The binder covers an extended strand of the target, the loop leading into it, and an adjoining helical surface rich in isoleucine and leucine. The target is a DNA-binding protein from Mycobacteriales, or possibly one domain of it, and the binder is a 93-residue minibinder. All structures and effects on binding are computed, and none has been tested by experiment.

Target sequence: MSYPDDTARGVKTLGIRLKPDIHAQLSFIAQLRGGSITDEIQTAIVSHIQAAGNDPDLKGKADAVRAEMEREAAARQEAIATLFALGGSTESTTGRGRRTQKAGDAASDG

Starting binder sequence: SSGEPTVHLIAMPDEENGGPAVVIIIPNADGSHEKVKVSADEAMEFVKVLAALNGDPELIDEAKKLIEDFAEEPPEEQKEAAEGAKEIIAAYS

Predicted structure:
Amino acid sequence: MSYPDDTARGVKTLGIRLKPDIHAQLSFIAQLRGGSITDEIQTAIVSHIQAAGNDPDLKGKADAVRAEMEREAAARQEAIATLFALGGSTESTTGRGRRTQKAGDAASDG
Amino acid sequence: SSGEPTVHLIAMPDEENGGPAVVIIIPNADGSHEKVKVSADEAMEFVKVLAALNGDPELIDEAKKLIEDFAEEPPEEQKEAAEGAKEIIAAYS
Repeated sequence: MSYPDDTARGVKTLGIRLKPDIHAQLSFIAQLRGGSITDEIQTAIVSHIQAAGNDPDLKGKADAVRAEMEREAAARQEAIATLFALGGSTESTTGRGRRTQKAGDAASDG
Repeated sequence: SSGEPTVHLIAMPDEENGGPAVVIIIPNADGSHEKVKVSADEAMEFVKVLAALNGDPELIDEAKKLIEDFAEEPPEEQKEAAEGAKEIIAAYS
């Protein structure tokens, strides 16, 4: 049953249509086991996570993504460290309090 | 027609742990509904399974946006939204 849109009250909802054959299969299995569709979906979630964790192809993709993220993070950290080591060394040596540049900061966060 | 099986996700506050939770409403074959409140992380895992079953990976981003939009609301607005959500949830048999 659809209720009138309560977006004006700030309610956040999402409707996900299930393919009818998937819903019917879940309903049938739930009936056979004397449980609910919720139980079957929760079982499927646990099985899916376990299967994904044991899937060598998915593990390989995850390892590759992790390795790329780590390389990007390391490169970003190296660039930041180099920048601040140069600026920090100058700033620490002179103690002038002068920053390398602040006028170019256009980012605003109200 | 009432024959379209639709799962509904409704964002709510997690009063015990803080942050967002989700109430999931699942249609039964007889027209009744199952209702379960889960954490935001559990809701995302649920949506990943549904996205895979339906062949619709965009559902993952949609569910993430739902949860993030709710979490960005001030606490007073989250509380008001939770009251509206309770009314919607109660309307499902």

In the starting design, binder P5, V7, L9 and A11 form backbone hydrogen bonds with target L18, I16, L14 and K12. The binder's first helix lies against target I22, I41, I45 and I49, its second follows the target strand, and its third meets the loop around target R9. Each mutant is compared with the incumbent, the best design so far, which is initially the starting design. Mutated positions always belong to the binder.

## Positions 34 and 66

The first mutant, E to R at position 34 with L to Y at position 66, ranks lower than the incumbent. E34 originally rests against target S36, and L66 against target K12 and T13. The mutant cannot be placed reliably on the target, so either the charge reversal or the bulkier ring could be responsible.

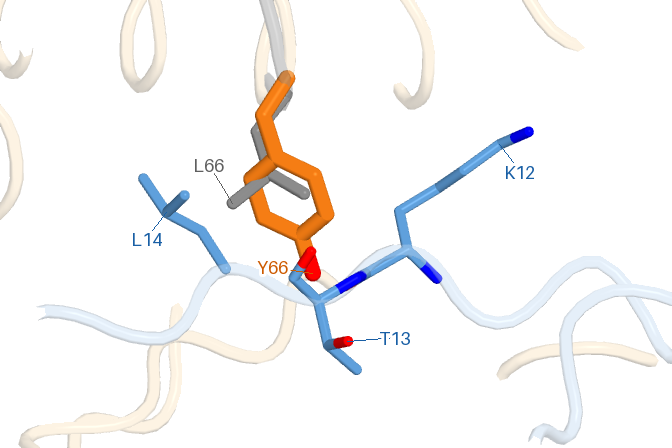
L to Y at position 66, overlaid on the incumbent's pose, with the old side chain gray, the new one orange and target K12, T13 and L14 blue. These views use one predicted model apiece and draw its polar contacts as dashes; the text counts only contacts that most of the models share.

## Positions 70 and 81

Changing F to Y at position 70 and A to L at position 81 leaves the ranking about the same. Either ring at 70 lies against target K12, and either side chain at 81 meets target G10. The added hydroxyl and carbons find no new partner, and the incumbent stays.

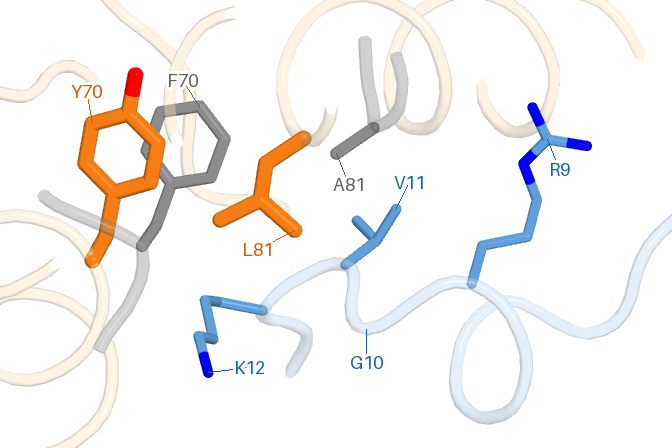
F to Y at position 70 and A to L at position 81, beside target R9 through K12.

## Positions 27 and 49

A mutant with P to Q at position 27 and V to I at position 49 underperforms in silico. In the incumbent, the P27 backbone hydrogen-bonds to target H23, and V49 contacts target I45. The mutant's binding mode is uncertain, leaving both lost proline rigidity and crowding by isoleucine as possible causes.

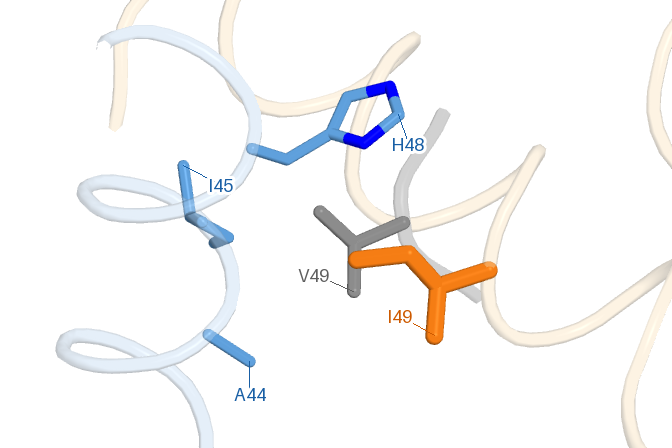
V to I at position 49, with target A44, I45 and H48.

## Positions 26 and 34

With I to Q at position 26 and E to H at position 34, the binder is predicted to bind worse. I26 sits against target I37, T38 and I41, while E34 touches target S36. No dependable complex emerges for the mutant. A polar amide plausibly suits this largely nonpolar patch poorly, though the histidine may also contribute.

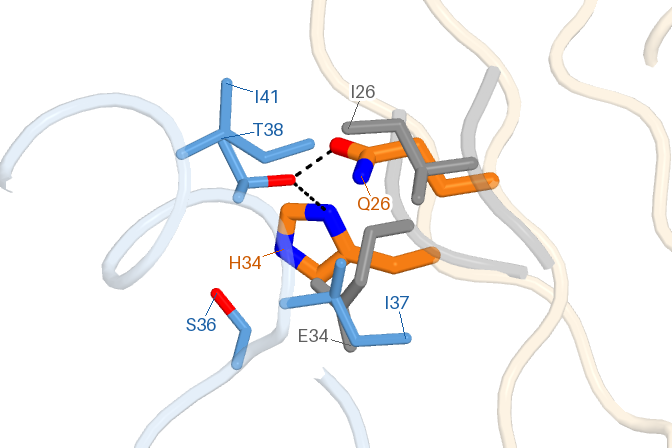
I to Q at position 26 and E to H at position 34, near target S36, I37, T38 and I41.

## Positions 6 and 27

The combination of T to H at position 6 and P to S at position 27 is inferior by the score. T6 lies over target G15 and the P27 backbone bonds to target H23, but the replacements' contacts are unresolved. Both mutants lacking this proline rank lower, hinting that it helps shape the backbone, although neither isolates it.

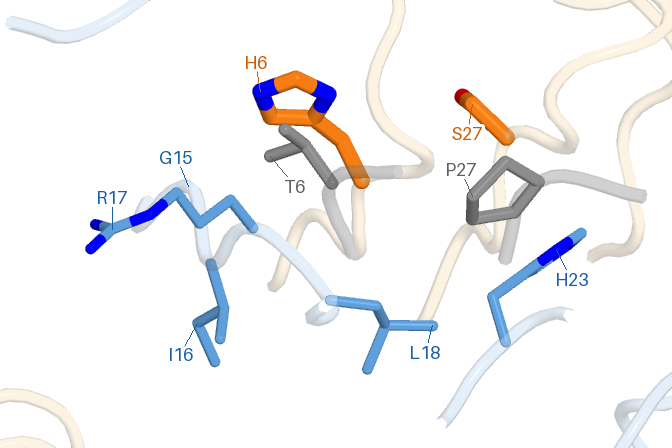
T to H at position 6 and P to S at position 27, with target G15 through L18 and H23.

## Positions 69 and 85

Mutating D to Y at position 69 and A to V at position 85 makes no appreciable difference in rank. Residue 69 only grazes target K12 in either form. V85 turns a marginal contact with target V11 into packing, and binder A81 also reaches V11, while binder I88 loses target D6. Neither mutation is kept.

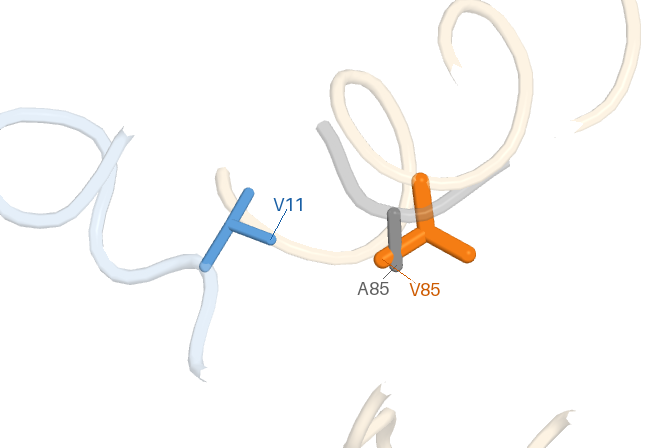
A to V at position 85, beside target V11.

## Positions 73 and 87

The mutant carrying E to M at position 73 and E to R at position 87 ranks about level with the incumbent, which stays. The glutamates' salt bridges, to target K12 and R9 respectively, disappear. M73 instead lies against target G10 and K12, R87 has no lasting partner, and binder E4 gains a salt bridge to target R17. The original bridges appear dispensable, or their loss is offset.

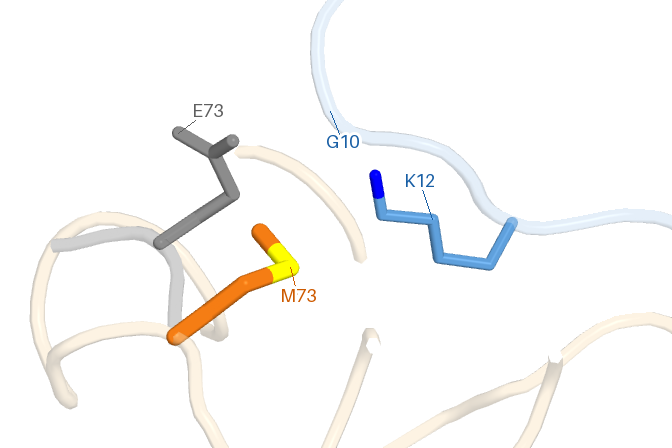
E to M at position 73, with target G10 and K12.

## Positions 28 and 84

Introducing N to L at position 28 and G to Y at position 84 gives a mutant that ranks worse. N28 only brushes target H23 and I37, as G84 does target R9 and V11. The mutant has no trustworthy placement. A large ring may not fit where glycine sat, but the leucine could equally be the cause.

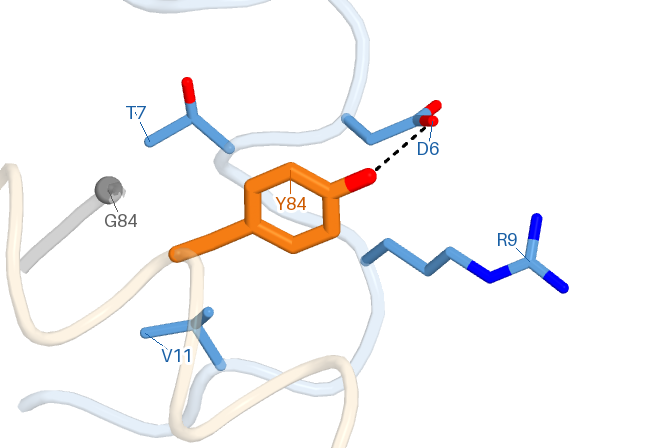
G to Y at position 84, among target D6, T7, R9 and V11.

## Positions 53 and 59

The ranking is essentially unchanged by L to K at position 53 and L to V at position 59, and neither is retained. K53 preserves the contact with target I22, presumably through its aliphatic stem, and the shorter V59 still reaches target I16. Elsewhere, binder I88 loses target D6.

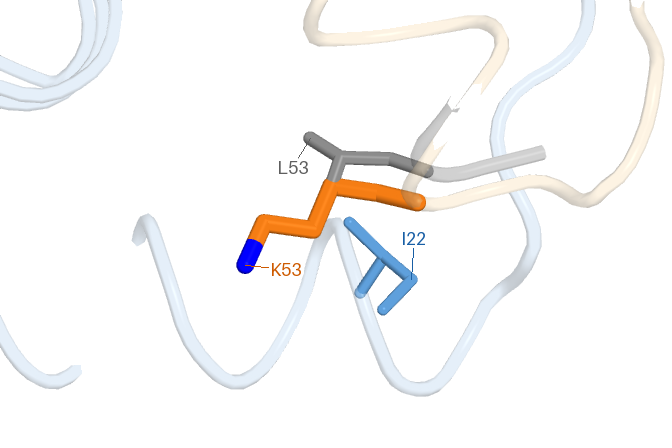
L to K at position 53, beside target I22.

## Positions 54 and 92

Pairing N to Q at position 54 with Y to D at position 92 yields a near tie in rank, so the incumbent stands. Q54 keeps the asparagine's hydrogen bonds to the backbone of target R17 and K19 and adds packing against L18 and K19, suggesting that either amide serves. Neither residue at 92 steadily engages the target. Binder E80 gains target R9, while I88 loses target D6.

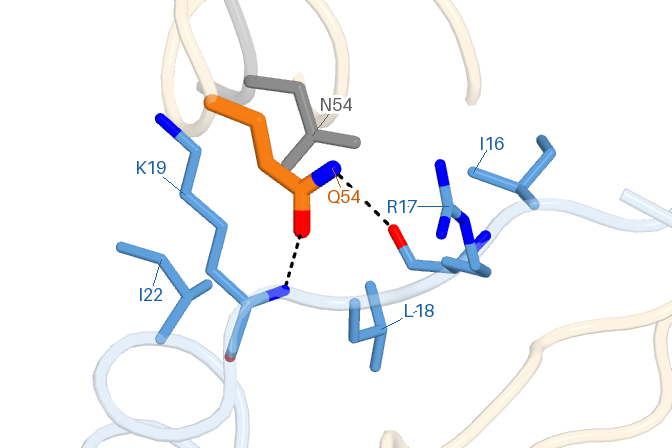
N to Q at position 54, with target I16 through K19 and I22.

## Positions 28 and 46

A mutant bearing N to S at position 28 and F to V at position 46 performs comparably in silico and is not adopted. Serine, like asparagine, stays at the fringe of target H23 and I37. V46 retains target I45 but gives up the phenylalanine's contact with I41, a loss with no evident cost in this pairing.

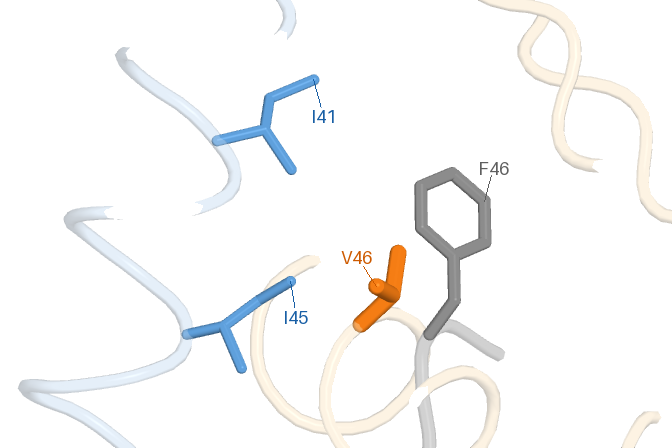
F to V at position 46, with target I41 and I45.

## Positions 81 and 83

After A to I at position 81 and E to R at position 83, predicted binding is much the same and the incumbent remains. I81 extends the alanine's contact with target G10 to V11. R83 loses the glutamate's faint contact with target R9, and binder I88 leaves target D6. Extra packing on this loop again brings no net benefit.

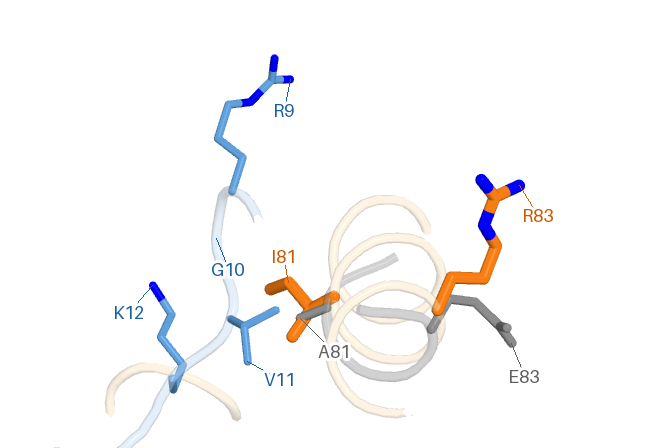
A to I at position 81 and E to R at position 83, near target R9 through K12.

## Positions 7 and 28

The binder ranks lower with V to L at position 7 and N to L at position 28. V7 pairs with the backbone of target I16 and rests against L18, while N28 skims target H23 and I37. The new contacts cannot be assigned with confidence. Valine's greater strand propensity may matter, but leucine at 28 also appears in an earlier lower-ranking mutant.

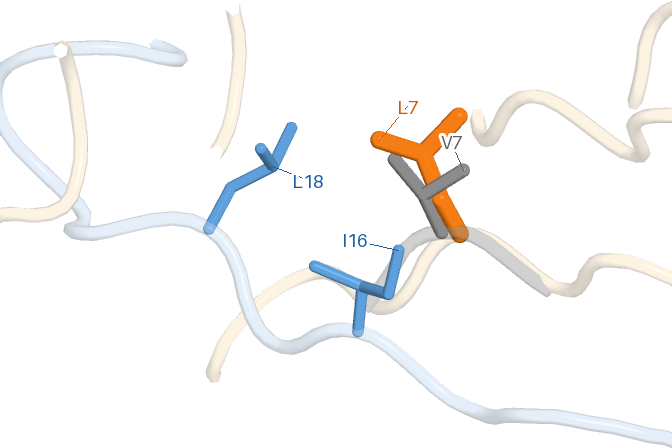
V to L at position 7, with target I16 and L18.

## Positions 45 and 62

The mutant with E to L at position 45 and E to Q at position 62 outperforms the incumbent in silico by a wide margin. Where E45 touched target I49, L45 lies against target I45, and Q62 keeps the contact with target L14. Binder L9 gains packing against target L14 and V49 against target I41, while I88 loses target D6.

Both mutations remove a negative charge beside nonpolar target residues, which probably lowers the cost of excluding water. Their contributions cannot be separated, and both pass into the new incumbent.

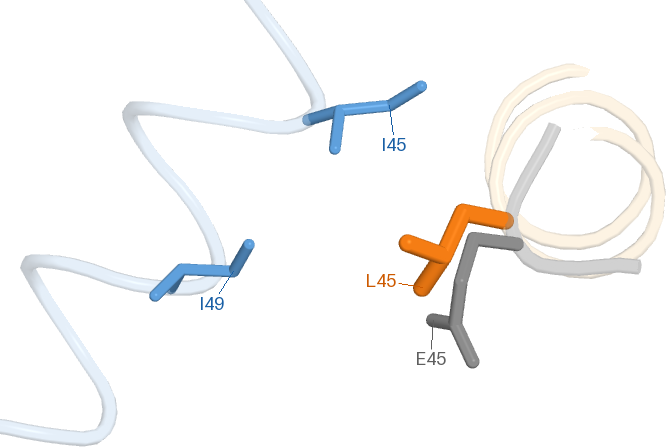
E to L at position 45, with target I45 and I49.

## Positions 49 and 53

Adding V to A at position 49 and L to M at position 53 produces a mutant predicted to bind far worse. The incumbent's V49 contacts target I41, A44 and I45, whereas alanine holds none of them. L53 contacts target I22 and L26, but methionine only grazes I22. Binder L9 also loses its packing against target L14. A gap left at 49 is a plausible cause, although both sites lose contact.

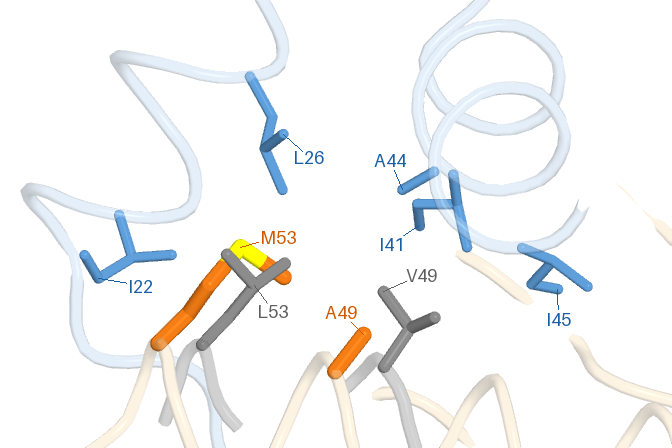
V to A at position 49 and L to M at position 53, with target I22, L26, I41, A44 and I45.

## Positions 4 and 34

With E to P at position 4 and E to D at position 34, the design is inferior by the score. Residue 4 shifts from target P20 to R17. In the incumbent, E34 lies against target S36 and I37 and hydrogen-bonds to the I37 and T38 backbone and the T38 side chain. D34 bonds to S36 and T38 but loses the backbone bonds, perhaps for lack of reach. The proline may also contribute, and binder L9 loses its packing against target L14.

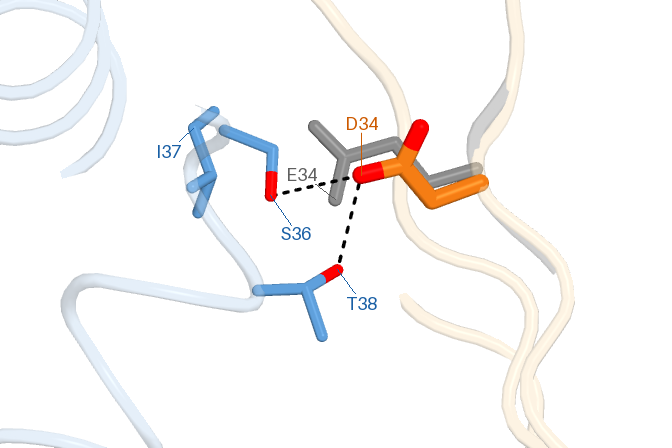
E to D at position 34, beside target S36, I37 and T38.

## Positions 4 and 50

A mutant combining E to Q at position 4 and L to R at position 50 ranks far worse. The incumbent's E4 touches target P20 and its L50 contacts target I16, but no reliable arrangement is found for the mutant. Burying a charge against nonpolar surface seems a likelier cause than the mild loop mutation.

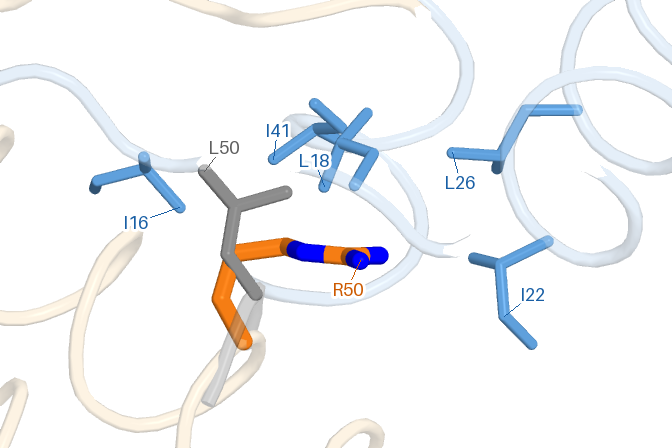
L to R at position 50, overlaid on the incumbent's pose, with target I16, L18, I22, L26 and I41.

## Positions 46 and 53

Changing F to W at position 46 and L to M at position 53 gives a mutant that ranks higher and becomes the incumbent. W46 keeps target I41 and I45 and extends to T38 and Q42, while M53 retains target L26 but loses I22. Binder L50 gains target I41, and packing is lost between L9 and target L14, I26 and target T38, and E34 and target S36.

The broader indole ring may explain the gain, though it is not tested alone. Because methionine is accommodated here, the earlier large drop with A49 and M53 more likely stems from the alanine.

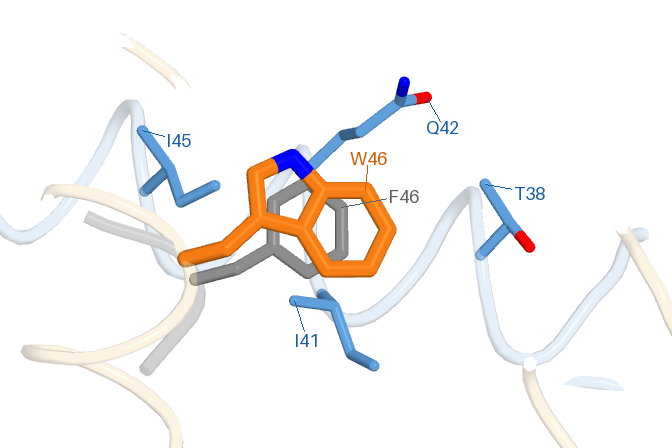
F to W at position 46, with target T38, I41, Q42 and I45.

## The resulting design

The best design overall ranks far higher than the start. It carries E to L at position 45, F to W at position 46, L to M at position 53 and E to Q at position 62.

Final binder sequence: SSGEPTVHLIAMPDEENGGPAVVIIIPNADGSHEKVKVSADEAMLWVKVLAAMNGDPELIDQAKKLIEDFAEEPPEEQKEAAEGAKEIIAAYS

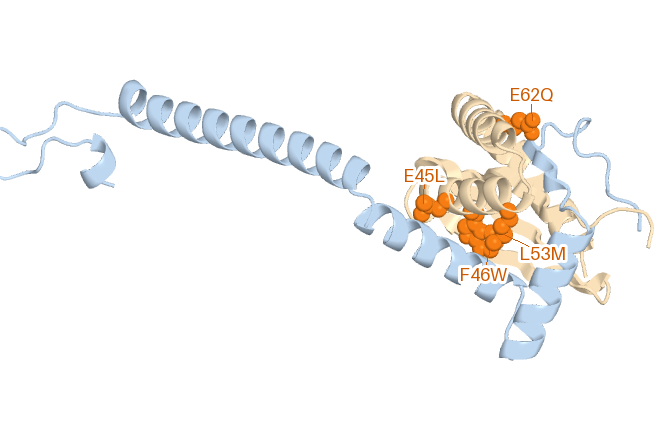
The final complex, with the target pale blue, the binder pale orange and the side chains that differ from the start as orange spheres.

The predictions favor a nonpolar face on the binder's first helix, with L45, W46, V49, L50 and M53 covering target L26 and the helix around I41 and I45. They also favor neutral Q62 beside target L14, seen only together with L45. The modeled interface further rests on backbone pairing through binder positions 5, 7, 9 and 11, nonpolar I26 and L66, P27 at target H23, a glutamate at 34 that reaches the target T38 backbone, and an amide at 54.

Although every mutant is a double, the rankings argue against a charge at 50, alanine or isoleucine at 49, a polar residue at 26, leucine at 28, and replacing P27 or E34. Larger side chains at 81 or 85 bring no predicted gain on the target's loop. What the predictions favor most is close, uncharged packing against the target's nonpolar residues, with the strand pairing intact.